# Mutating a minibinder against a BclA C-terminal domain-containing protein

The target was a BclA C-terminal domain-containing protein from Sporolactobacillaceae, possibly a single domain of it.

Target sequence: MVDLAVTGTPIPLPLTAPILVTECVRISPTGGLIVQEAGDYLIQFTASVLVVSATGGLSVYADSRFLGNAGPLSALGLANFAQIVRLKEGDLIQVVAEGPIAAGVLGQGTLTVARLG

Starting 76-residue minibinder: SQATFDLGLSARKRQRFNHLISDVGRLFFDPEYDGYSDKKKLRILRDILKKYEVKFSEKEIKQLVVNLREERAAQQ

The two are predicted to dock like this:
């Protein structure tokens, strides 16, 4: 399980294990996908969580650009994000746990980035 | 082109997490257990968390009971 206690520095989720890849993919060591080709993309993230309390959340970024969060976090439930967004070659798509999150665990989390067209 | 990534947890770790979520979900969201007192749910939740090696403090466990009960009430 991945611990979700965040009181200070945001923590990138370690989304490093490929499930499906249709071409060569560059991966950040801390998790996330590096876009290979500019275009319009569907970004989806889902996760199951058990969280004691949180006013923070799981946020989705393209490099430094905040796309949105998969919130609000429930004590027991699903975190979801879906957005169609234009991305550039080299953009790092990443999910980041941002505080405050008092305590929690996450054991299922899936990030999908799919080019439309 | 498409890429999908996950947390890279072993099948055993994923199964343990799924069982944790299932056990907590049953205790707080299955109508069969709506008659259990908060004290009884707290005891059982403590046992579930111990079984799956989730290390929350006693204060955190007590808060989790409150929040799960509130989520149950909001769904009804």
């Amino acid at each position: 399980m991945v611990d979700l206690a965040v009181t200070g520095t945001p923590i990138p989720l370690p989304l490093t294990a490929p499930i499906l890849v249709t071409e060569c993919v560059r991966i950040s060591p801390t998790g996330g996908l590096i876009v290979q080709e500019a275009g319009d993309y569907l970004i989806q993230f889902t996760a199951s969580v058990l969280v004691v309390s949180a006013t923070g959340g799981l946020s989705v970024y393209a490099d430094s650009r905040f796309l949105g969060n998969a919130g609000p976090l429930s004590a027991l439930g699903l975190a979801n994000f879906a957005q169609i967004v234009r991305l550039k070659e080299g953009d790092l798509i990443q999910v980041v746990a941002e505080g405050p999150i008092a305590a929690g665990v996450l054991g299922q989390g899936t990030l999908t980035v799919a080019r439309l067209g | 082109s498409q890429a999908t990534f996950d947390l890279g947890l072993s099948a055993r770790k994923r199964q343990r997490f799924n069982h944790l979520i299932s056990d907590v979900g049953r205790l707080f969201f299955d109508p069969e257990y709506d008659g259990y007192s908060d004290k009884k749910k707290l005891r059982i939740l403590r046992d579930i968390l111990k079984k799956y090696e989730v290390k929350f403090s006693e204060k955190e466990i007590k808060q989790l009971v409150v929040n799960l009960r509130e989520e149950r009430a909001a769904q009804q």

The site consisted mostly of β-strands. The binder's N-terminal strand made backbone hydrogen bonds with target segments Thr16–Thr22 and Leu111–Val113. Its first and third helices covered a largely nonpolar surface around target Leu50, Val52, Leu76 and Ala103–Gly107.

All structures and outcomes here were computed, not measured. Each mutant was compared with its parent, the best design up to that point.

## Ala3Leu, Phe5Trp, Val54Ala and Glu71Ile

In the binder's strand, Ala3 touched target Val25, and Phe5 occupied a pocket including target Leu15, Ile27 and Leu33. Loop residue Val54 met target Met1, while Glu71 in the third helix hydrogen-bonded to the backbone of target Ala75 and Leu76.

Predicted affinity fell sharply. Trp5 lost contact with target Leu15, and Ile71 could not make the hydrogen bonds. Crowding along the strand and lost polar contacts may both have contributed.

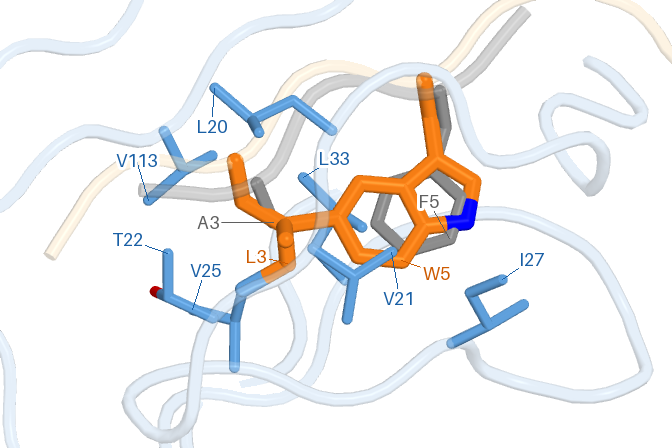
Phe5Trp and Ala3Leu near target Val25, Ile27 and Leu33, with old side chains in gray, new ones in orange and target residues in blue. The close-ups each come from a single predicted structure, whose polar contacts are dashed; the text goes by what most predictions agree on, which may be fewer bonds.

## Thr4Tyr and Glu60Asn

Strand residue Thr4 lay against target Ile19 and hydrogen-bonded to target Thr112. Glu60, in the third helix, touched target Val52 and Ala103.

The pair was predicted to be tolerated, and the parent was kept. Tyr4 traded the side-chain hydrogen bond for packing while preserving the strand pairing, and Asn60 kept the same neighbors, probably explaining the even result.

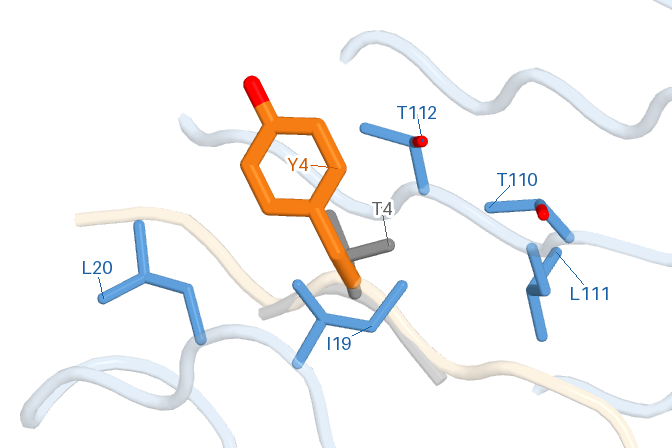
Thr4Tyr beside target Ile19 and Thr112.

## Leu7Ile, Leu20Met, Leu68Ala and Glu71Lys

Leu7, just beyond the binder's strand, nestled among target Pro14, Leu15 and Leu106. In the helices, binder Leu20 touched target Met1 and Leu50, while Leu68 and Glu71 engaged target Ala75 and Leu76.

Predicted affinity was lower. Ala68 hardly reached the target, and Lys71 bonded to target Ser74 in place of Ala75. Weaker packing at the end of the third helix was a plausible cause, though no mutation was isolated.

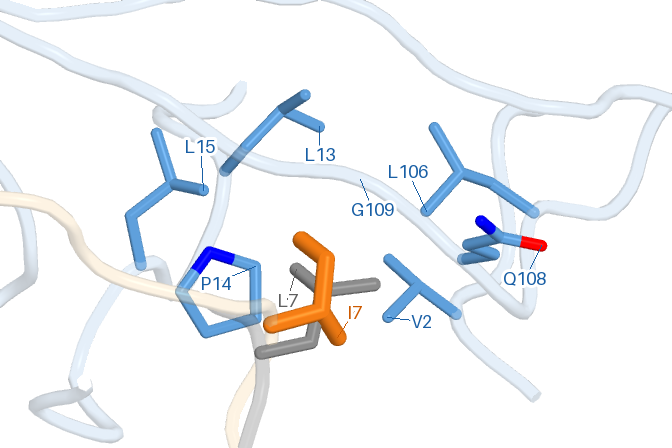
Leu7Ile among target Leu13, Pro14, Leu15 and Leu106.

## Leu20Glu

This mutation put a carboxylate in the first helix, where binder Leu20 had rested against target Met1 and Leu50.

It was predicted to be severely damaging. Glu20 only grazed target Met1, the binder shifted, and its N-terminus lost backbone pairing with target Thr22 and Arg115. The likely problem was the cost of stripping water from a charge in nonpolar surroundings.

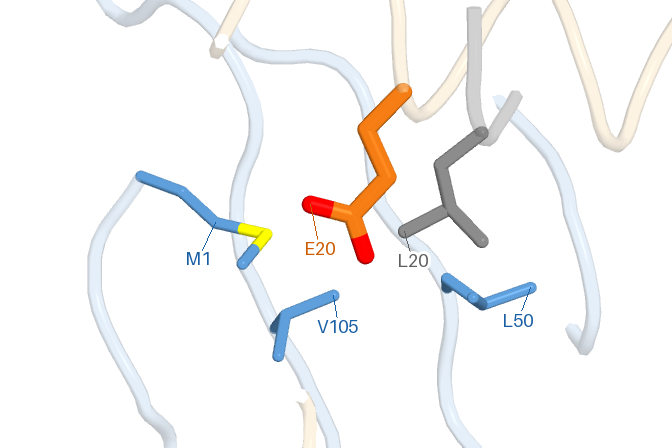
Leu20Glu near target Met1, Leu50 and Val105.

## Gln2Asn and Ile21Phe

Binder Gln2 paired with target Thr22 and touched target Leu20 and Ala114. Ile21, in the first helix, reached only target Leu76.

Predicted affinity rose, and this mutant became the parent. Asn2 added a hydrogen bond to the backbone of target Arg115, while Phe21 spread across target Ser48, Leu76 and Gly77. A broad ring suits a surface of small residues, but either mutation could have supplied the gain.

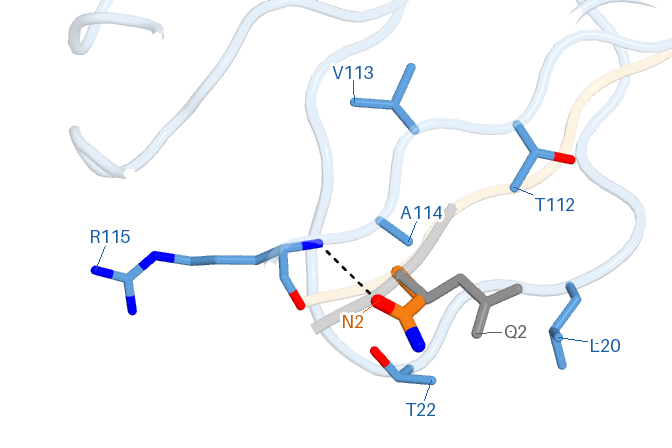
Gln2Asn near target Thr22, Ala114 and Arg115.

## Asp6Asn, Phe17Leu, Val24Ala and Glu71Lys

Binder Asp6 paired with target Thr16 and Ala17. In the first helix, Phe17 covered target Met1, Ser48, Val49 and Val105–Gly107, and Val24 touched target Leu76. Binder Glu71 bonded to the target's Ala75–Leu76 backbone.

The combination was predicted to destabilize the complex greatly. Leu17 retained only target Met1 and Gly107, Ala24 scarcely reached target Leu76, and binder Leu20 lost its contacts. The smaller side chains probably loosened the first helix, although the other mutations may have added to the loss.

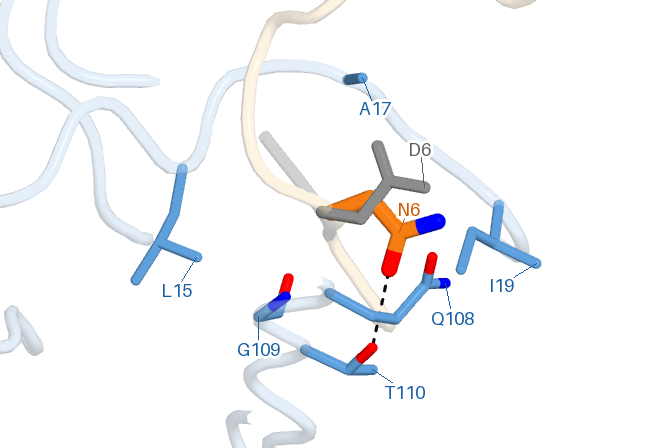
Asp6Asn beside target Ala17, Ile19 and Thr110.

## Phe5Val

The ring of binder Phe5 sat among target Leu15, Ala17, Pro18, Val25, Ile27 and Leu33.

Replacing it with valine was predicted to be advantageous, and the mutation was carried forward. Val5 gave up target Pro18 and Val25 but gained side-chain contact with target Leu111. Valine's preference for β-strands, or an easier fit in the pocket, may have outweighed the lost bulk.

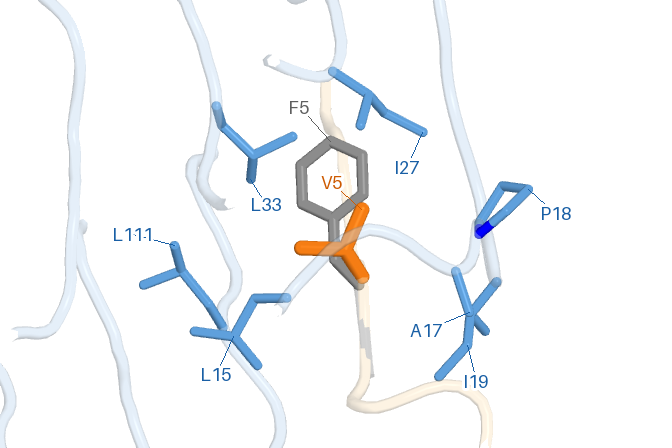
Phe5Val among target Leu15, Ile27, Leu33 and Leu111.

## Lys13Glu, Glu60Ile, Asn67Asp and Glu71Gln

Lys13, in the binder's first helix, just brushed target Met1. Along the third helix, Glu60 touched target Val52 and Ala103, Asn67 bonded to the target's Val52 backbone, and Glu71 to its Ala75–Leu76 backbone.

Predicted affinity increased, so all four mutations entered the parent. Glu13 hydrogen-bonded to the backbone of target Met1, Ile60 added target Ala102, Asp67 switched to the backbone of target Ser53, and Gln71 preserved the existing bonds. The new hydrogen bond and better nonpolar coverage were reasonable explanations, but their effects could not be separated.

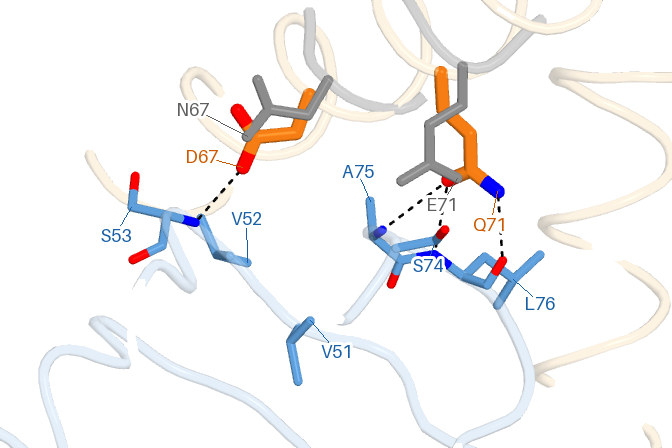
Glu71Gln and Asn67Asp near target Val52, Ser53, Ala75 and Leu76.

## Ser1Gln, Phe17Asn, Asp67Ile and Gln71Met

Binder Ser1 touched target Cys24, and Phe17 bridged the target strands carrying Ser48 and Val105. Binder Asp67 and Gln71 both hydrogen-bonded to target backbone.

Predicted affinity decreased steeply. Asn17 contacted only target Gly107, while Ile67 and Met71 replaced hydrogen bonds with nonpolar contact. The chemistry seemed mismatched in both regions, with a polar group on a greasy surface and greasy groups beside exposed backbone.

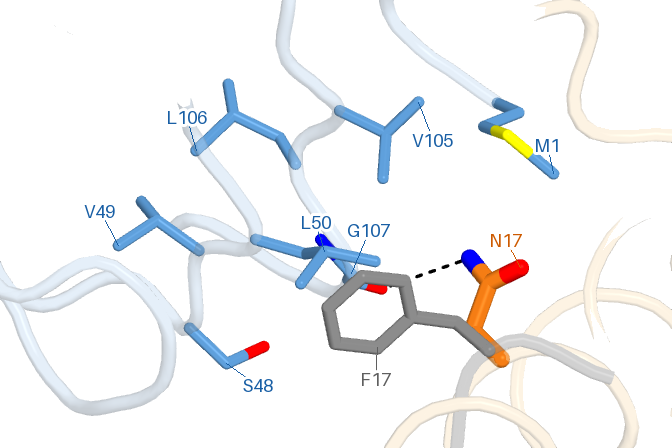
Phe17Asn facing target Ser48, Val49, Val105 and Gly107.

## Ala3Lys and Leu68Phe

Binder Ala3 pointed toward target Val25 and Leu33, and Leu68 leaned on target Ala75.

This pair was predicted to be highly damaging. Both replacements gained neighbors, Lys3 reaching target Val21 and Phe68 reaching target Leu50 and Leu76, but binder Asn2 lost its pairing with target Thr22. A partly buried charge or crowding could have outweighed the extra contact.

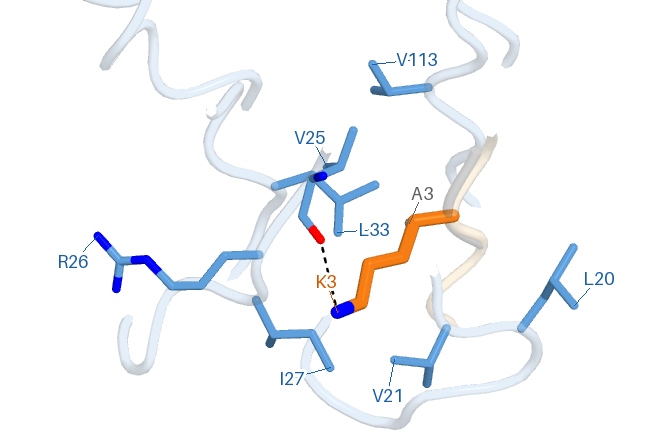
Ala3Lys near target Val21, Val25 and Leu33.

## Asp67Asn and Leu68Asn

In the third helix, Asp67 bonded to the backbone of target Ser53, and Leu68 touched target Ala75.

With asparagine at both positions, predicted affinity was much lower. Neither made more than glancing contact, and binder Gln71 lost its bond to target Ala75. Earlier parents had carried Asn67, making the loss of hydrophobic Leu68 the stronger suspect.

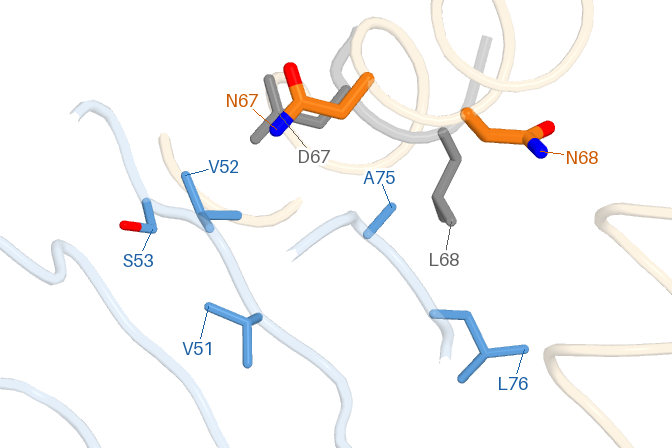
Asp67Asn and Leu68Asn opposite target Val52, Ser53 and Ala75.

## Ala3Arg and Leu7Asp

Binder Ala3 faced target Val25 and Leu33, while Leu7 sat against target Pro14, Leu15 and Leu106.

Predicted affinity fell. Both new side chains hydrogen-bonded to target backbone, but Asp7 left those nonpolar neighbors and binder Asn2 again came unpaired from target Thr22. The new bonds probably did not repay the cost of placing charges there.

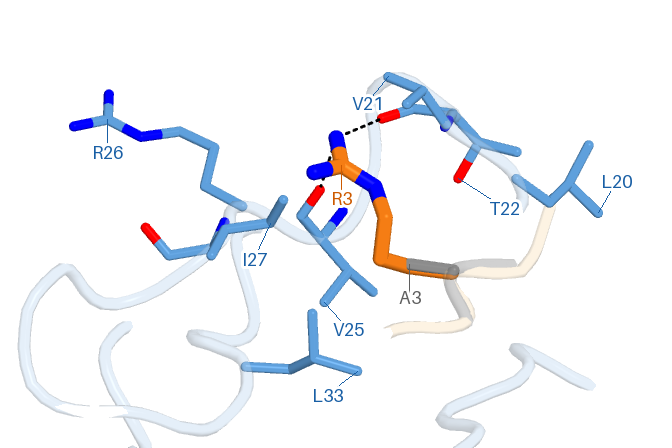
Ala3Arg beside target Val21, Thr22, Val25 and Ile27.

## Leu7Thr

Binder Leu7 contacted target Val2, Pro14, Leu15, Leu106, Gln108 and Gly109.

Threonine left predicted affinity about the same and was not adopted. Thr7 lost target Leu106 and Gln108 but bonded to target Gly109 through both backbone and hydroxyl, apparently compensating for the reduced packing.

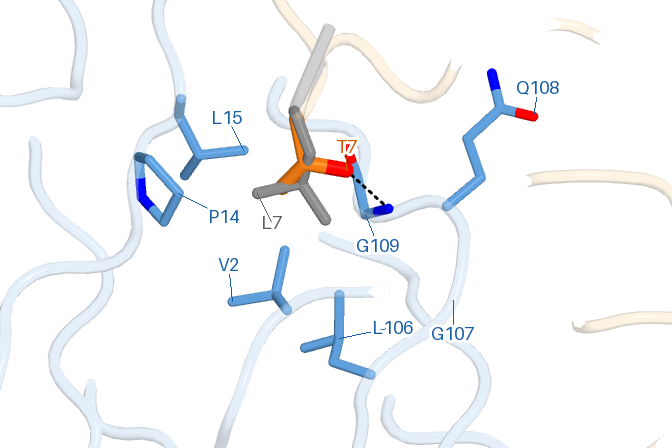
Leu7Thr near target Pro14, Leu15 and Gly109.

## Val5Ile and Leu20Trp

Binder Val5 occupied the pocket by target Ile27 and Leu111, and binder Leu20 touched target Met1 and Leu50.

Enlarging both was predicted to destabilize the complex. Ile5 added target Gly32 and Trp20 added target Val105, but binder Leu9 and Arg16 lost target Met1, and Phe17 lost target Val49. The bulky indole may have disturbed the packing around it.

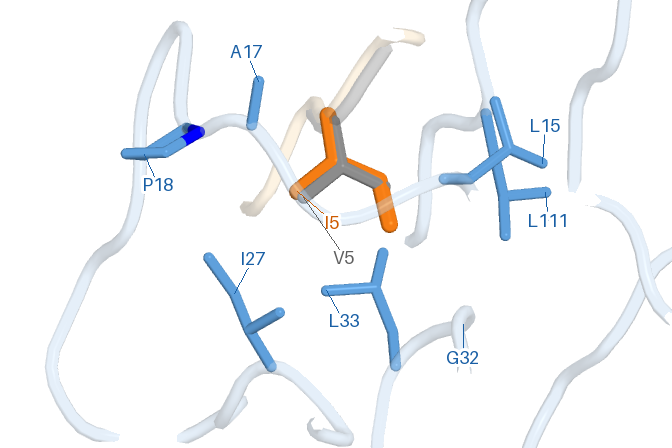
Val5Ile among target Ile27, Gly32, Leu33 and Leu111.

## Thr4Arg, Leu7Ile, Asn18Trp and Val54Leu

Binder Thr4 and Asn18 hydrogen-bonded to target Thr112 and Gln108, respectively. Binder Leu7 lay by target Pro14 and Leu15, and Val54 by target Met1.

The set was predicted to be tolerated, leaving the parent in place. Arg4 kept the bond, Ile7 paired with target Gly109, Trp18 lay across target Ser48 and Gln108, and Leu54 moved to target Val105. Gains and losses may have canceled.

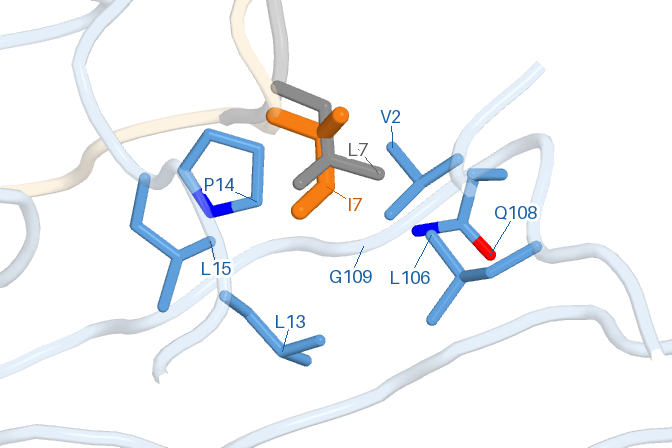
Leu7Ile beside target Leu13, Pro14, Leu15 and Gly109.

## Val5Thr, Leu9Ile, Phe56Tyr and Leu68Ala

Binder Val5 sat in its hydrophobic pocket, and Leu68 met target Ala75. In the binder's loops, Leu9 touched target Met1 and Gly107, and Phe56 covered target Ala103 and Gly104.

Predicted affinity fell a long way. Thr5 bonded to the target's Leu15–Ala17 backbone but lost packing against its Leu111, and the other three positions all shed contacts. A hydroxyl in the pocket and thinner packing elsewhere were both possible causes.

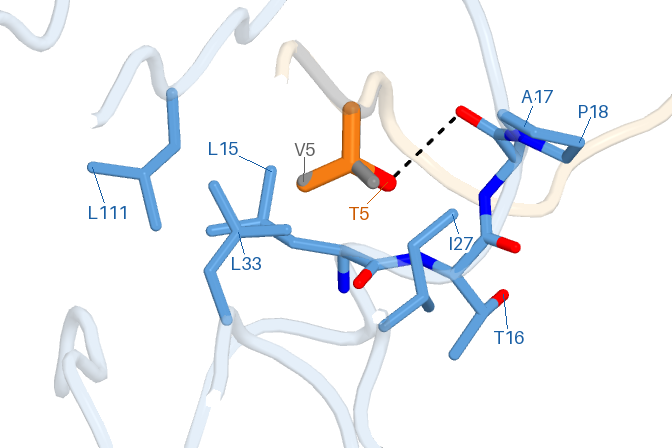
Val5Thr near target Leu15, Thr16, Ala17 and Leu111.

## Leu20Ala

This mutation trimmed binder Leu20, the neighbor of target Met1 and Leu50, to a methyl side chain.

Predicted affinity was essentially unchanged, and the parent stayed. Ala20 had no persistent target contact, so the leucine's packing appeared dispensable. That suggested the glutamate tried earlier had hurt through its charge.

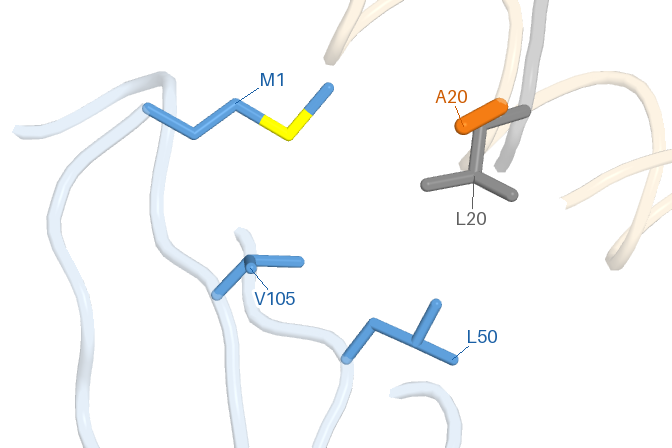
Leu20Ala opposite target Met1, Leu50 and Val105.

## Thr4Tyr

Binder Thr4, which paired with target Ile19 and Leu20 and bonded to target Thr112, was now mutated alone.

Tyrosine was predicted to be tolerated but was not carried forward. Its ring lay against those same residues, and the pairing survived. The backbone seemed to matter more here than the side chain.

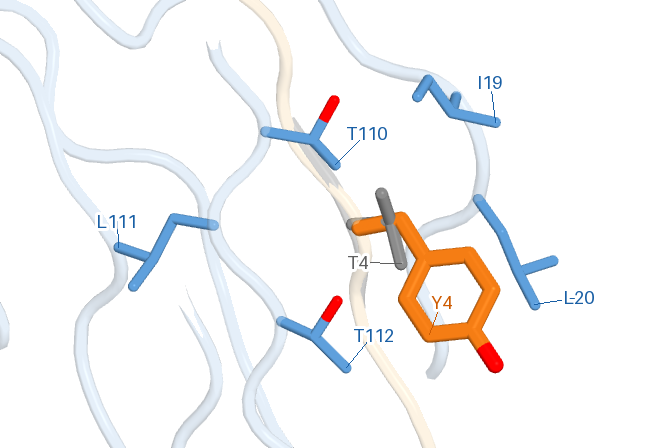
Thr4Tyr alongside target Ile19, Leu20 and Thr112.

## Val5Ile and Ile60Val

Binder Val5 faced target Ile27, Leu33 and Leu111, while Ile60 touched target Val52, Ala102 and Ala103.

Predicted affinity held steady, and the parent was retained. Ile5 gained target Gly32, and Val60 lost target Ala102. The pocket apparently accepted isoleucine, pointing to tryptophan as the likelier liability in the earlier Val5Ile and Leu20Trp mutant.

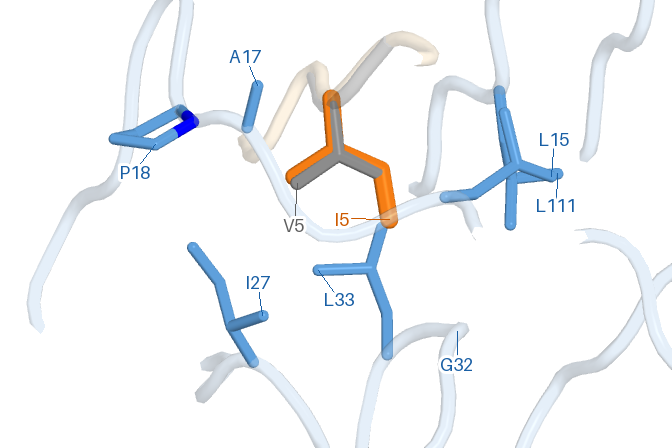
Val5Ile near target Leu15, Ile27, Gly32 and Leu33.

## The best design and what this target wants

The best design carried Gln2Asn, Phe5Val, Lys13Glu, Ile21Phe, Glu60Ile, Asn67Asp and Glu71Gln. Its predicted affinity was far higher than that of the starting design, and its interface was modeled with confidence.

Final sequence: SNATVDLGLSARERQRFNHLFSDVGRLFFDPEYDGYSDKKKLRILRDILKKYEVKFSEKIIKQLVVDLREQRAAQQ

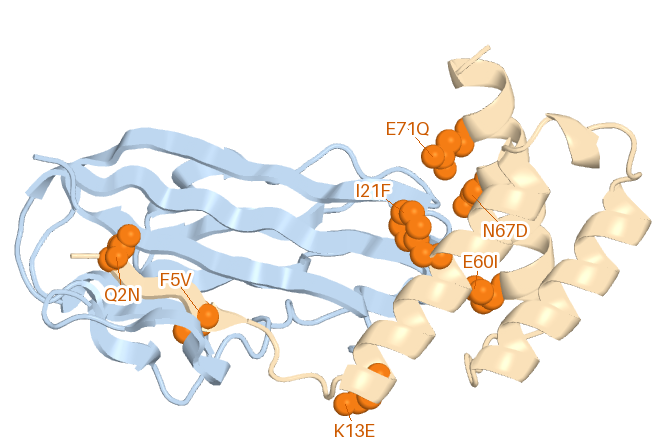
The final complex, with the target in pale blue, the binder in pale orange and side chains that differ from the start as orange spheres.

The predictions favored a binder strand paired with the target through residues 2–6, with a small side chain at position 3 and a nonpolar, β-branched one at position 5. In the first helix, they favored phenylalanines at positions 17 and 21, lying over the target's serine and glycine surface. The preferred third helix had aliphatic residues at positions 60 and 68, with polar groups at 67 and 71 to hydrogen-bond to target backbone. These preferences came mostly from combined mutations, so individual roles remained inferences.

Binder positions 4 and 7 allowed some variety, and position 20 could shrink. The predictions argued most directly against a negative charge at position 20. With less certainty, they also disfavored tryptophan at 5 or 20, bulk or positive charge at 3, aspartate at 7, removing the ring at 17, and shortening Leu68.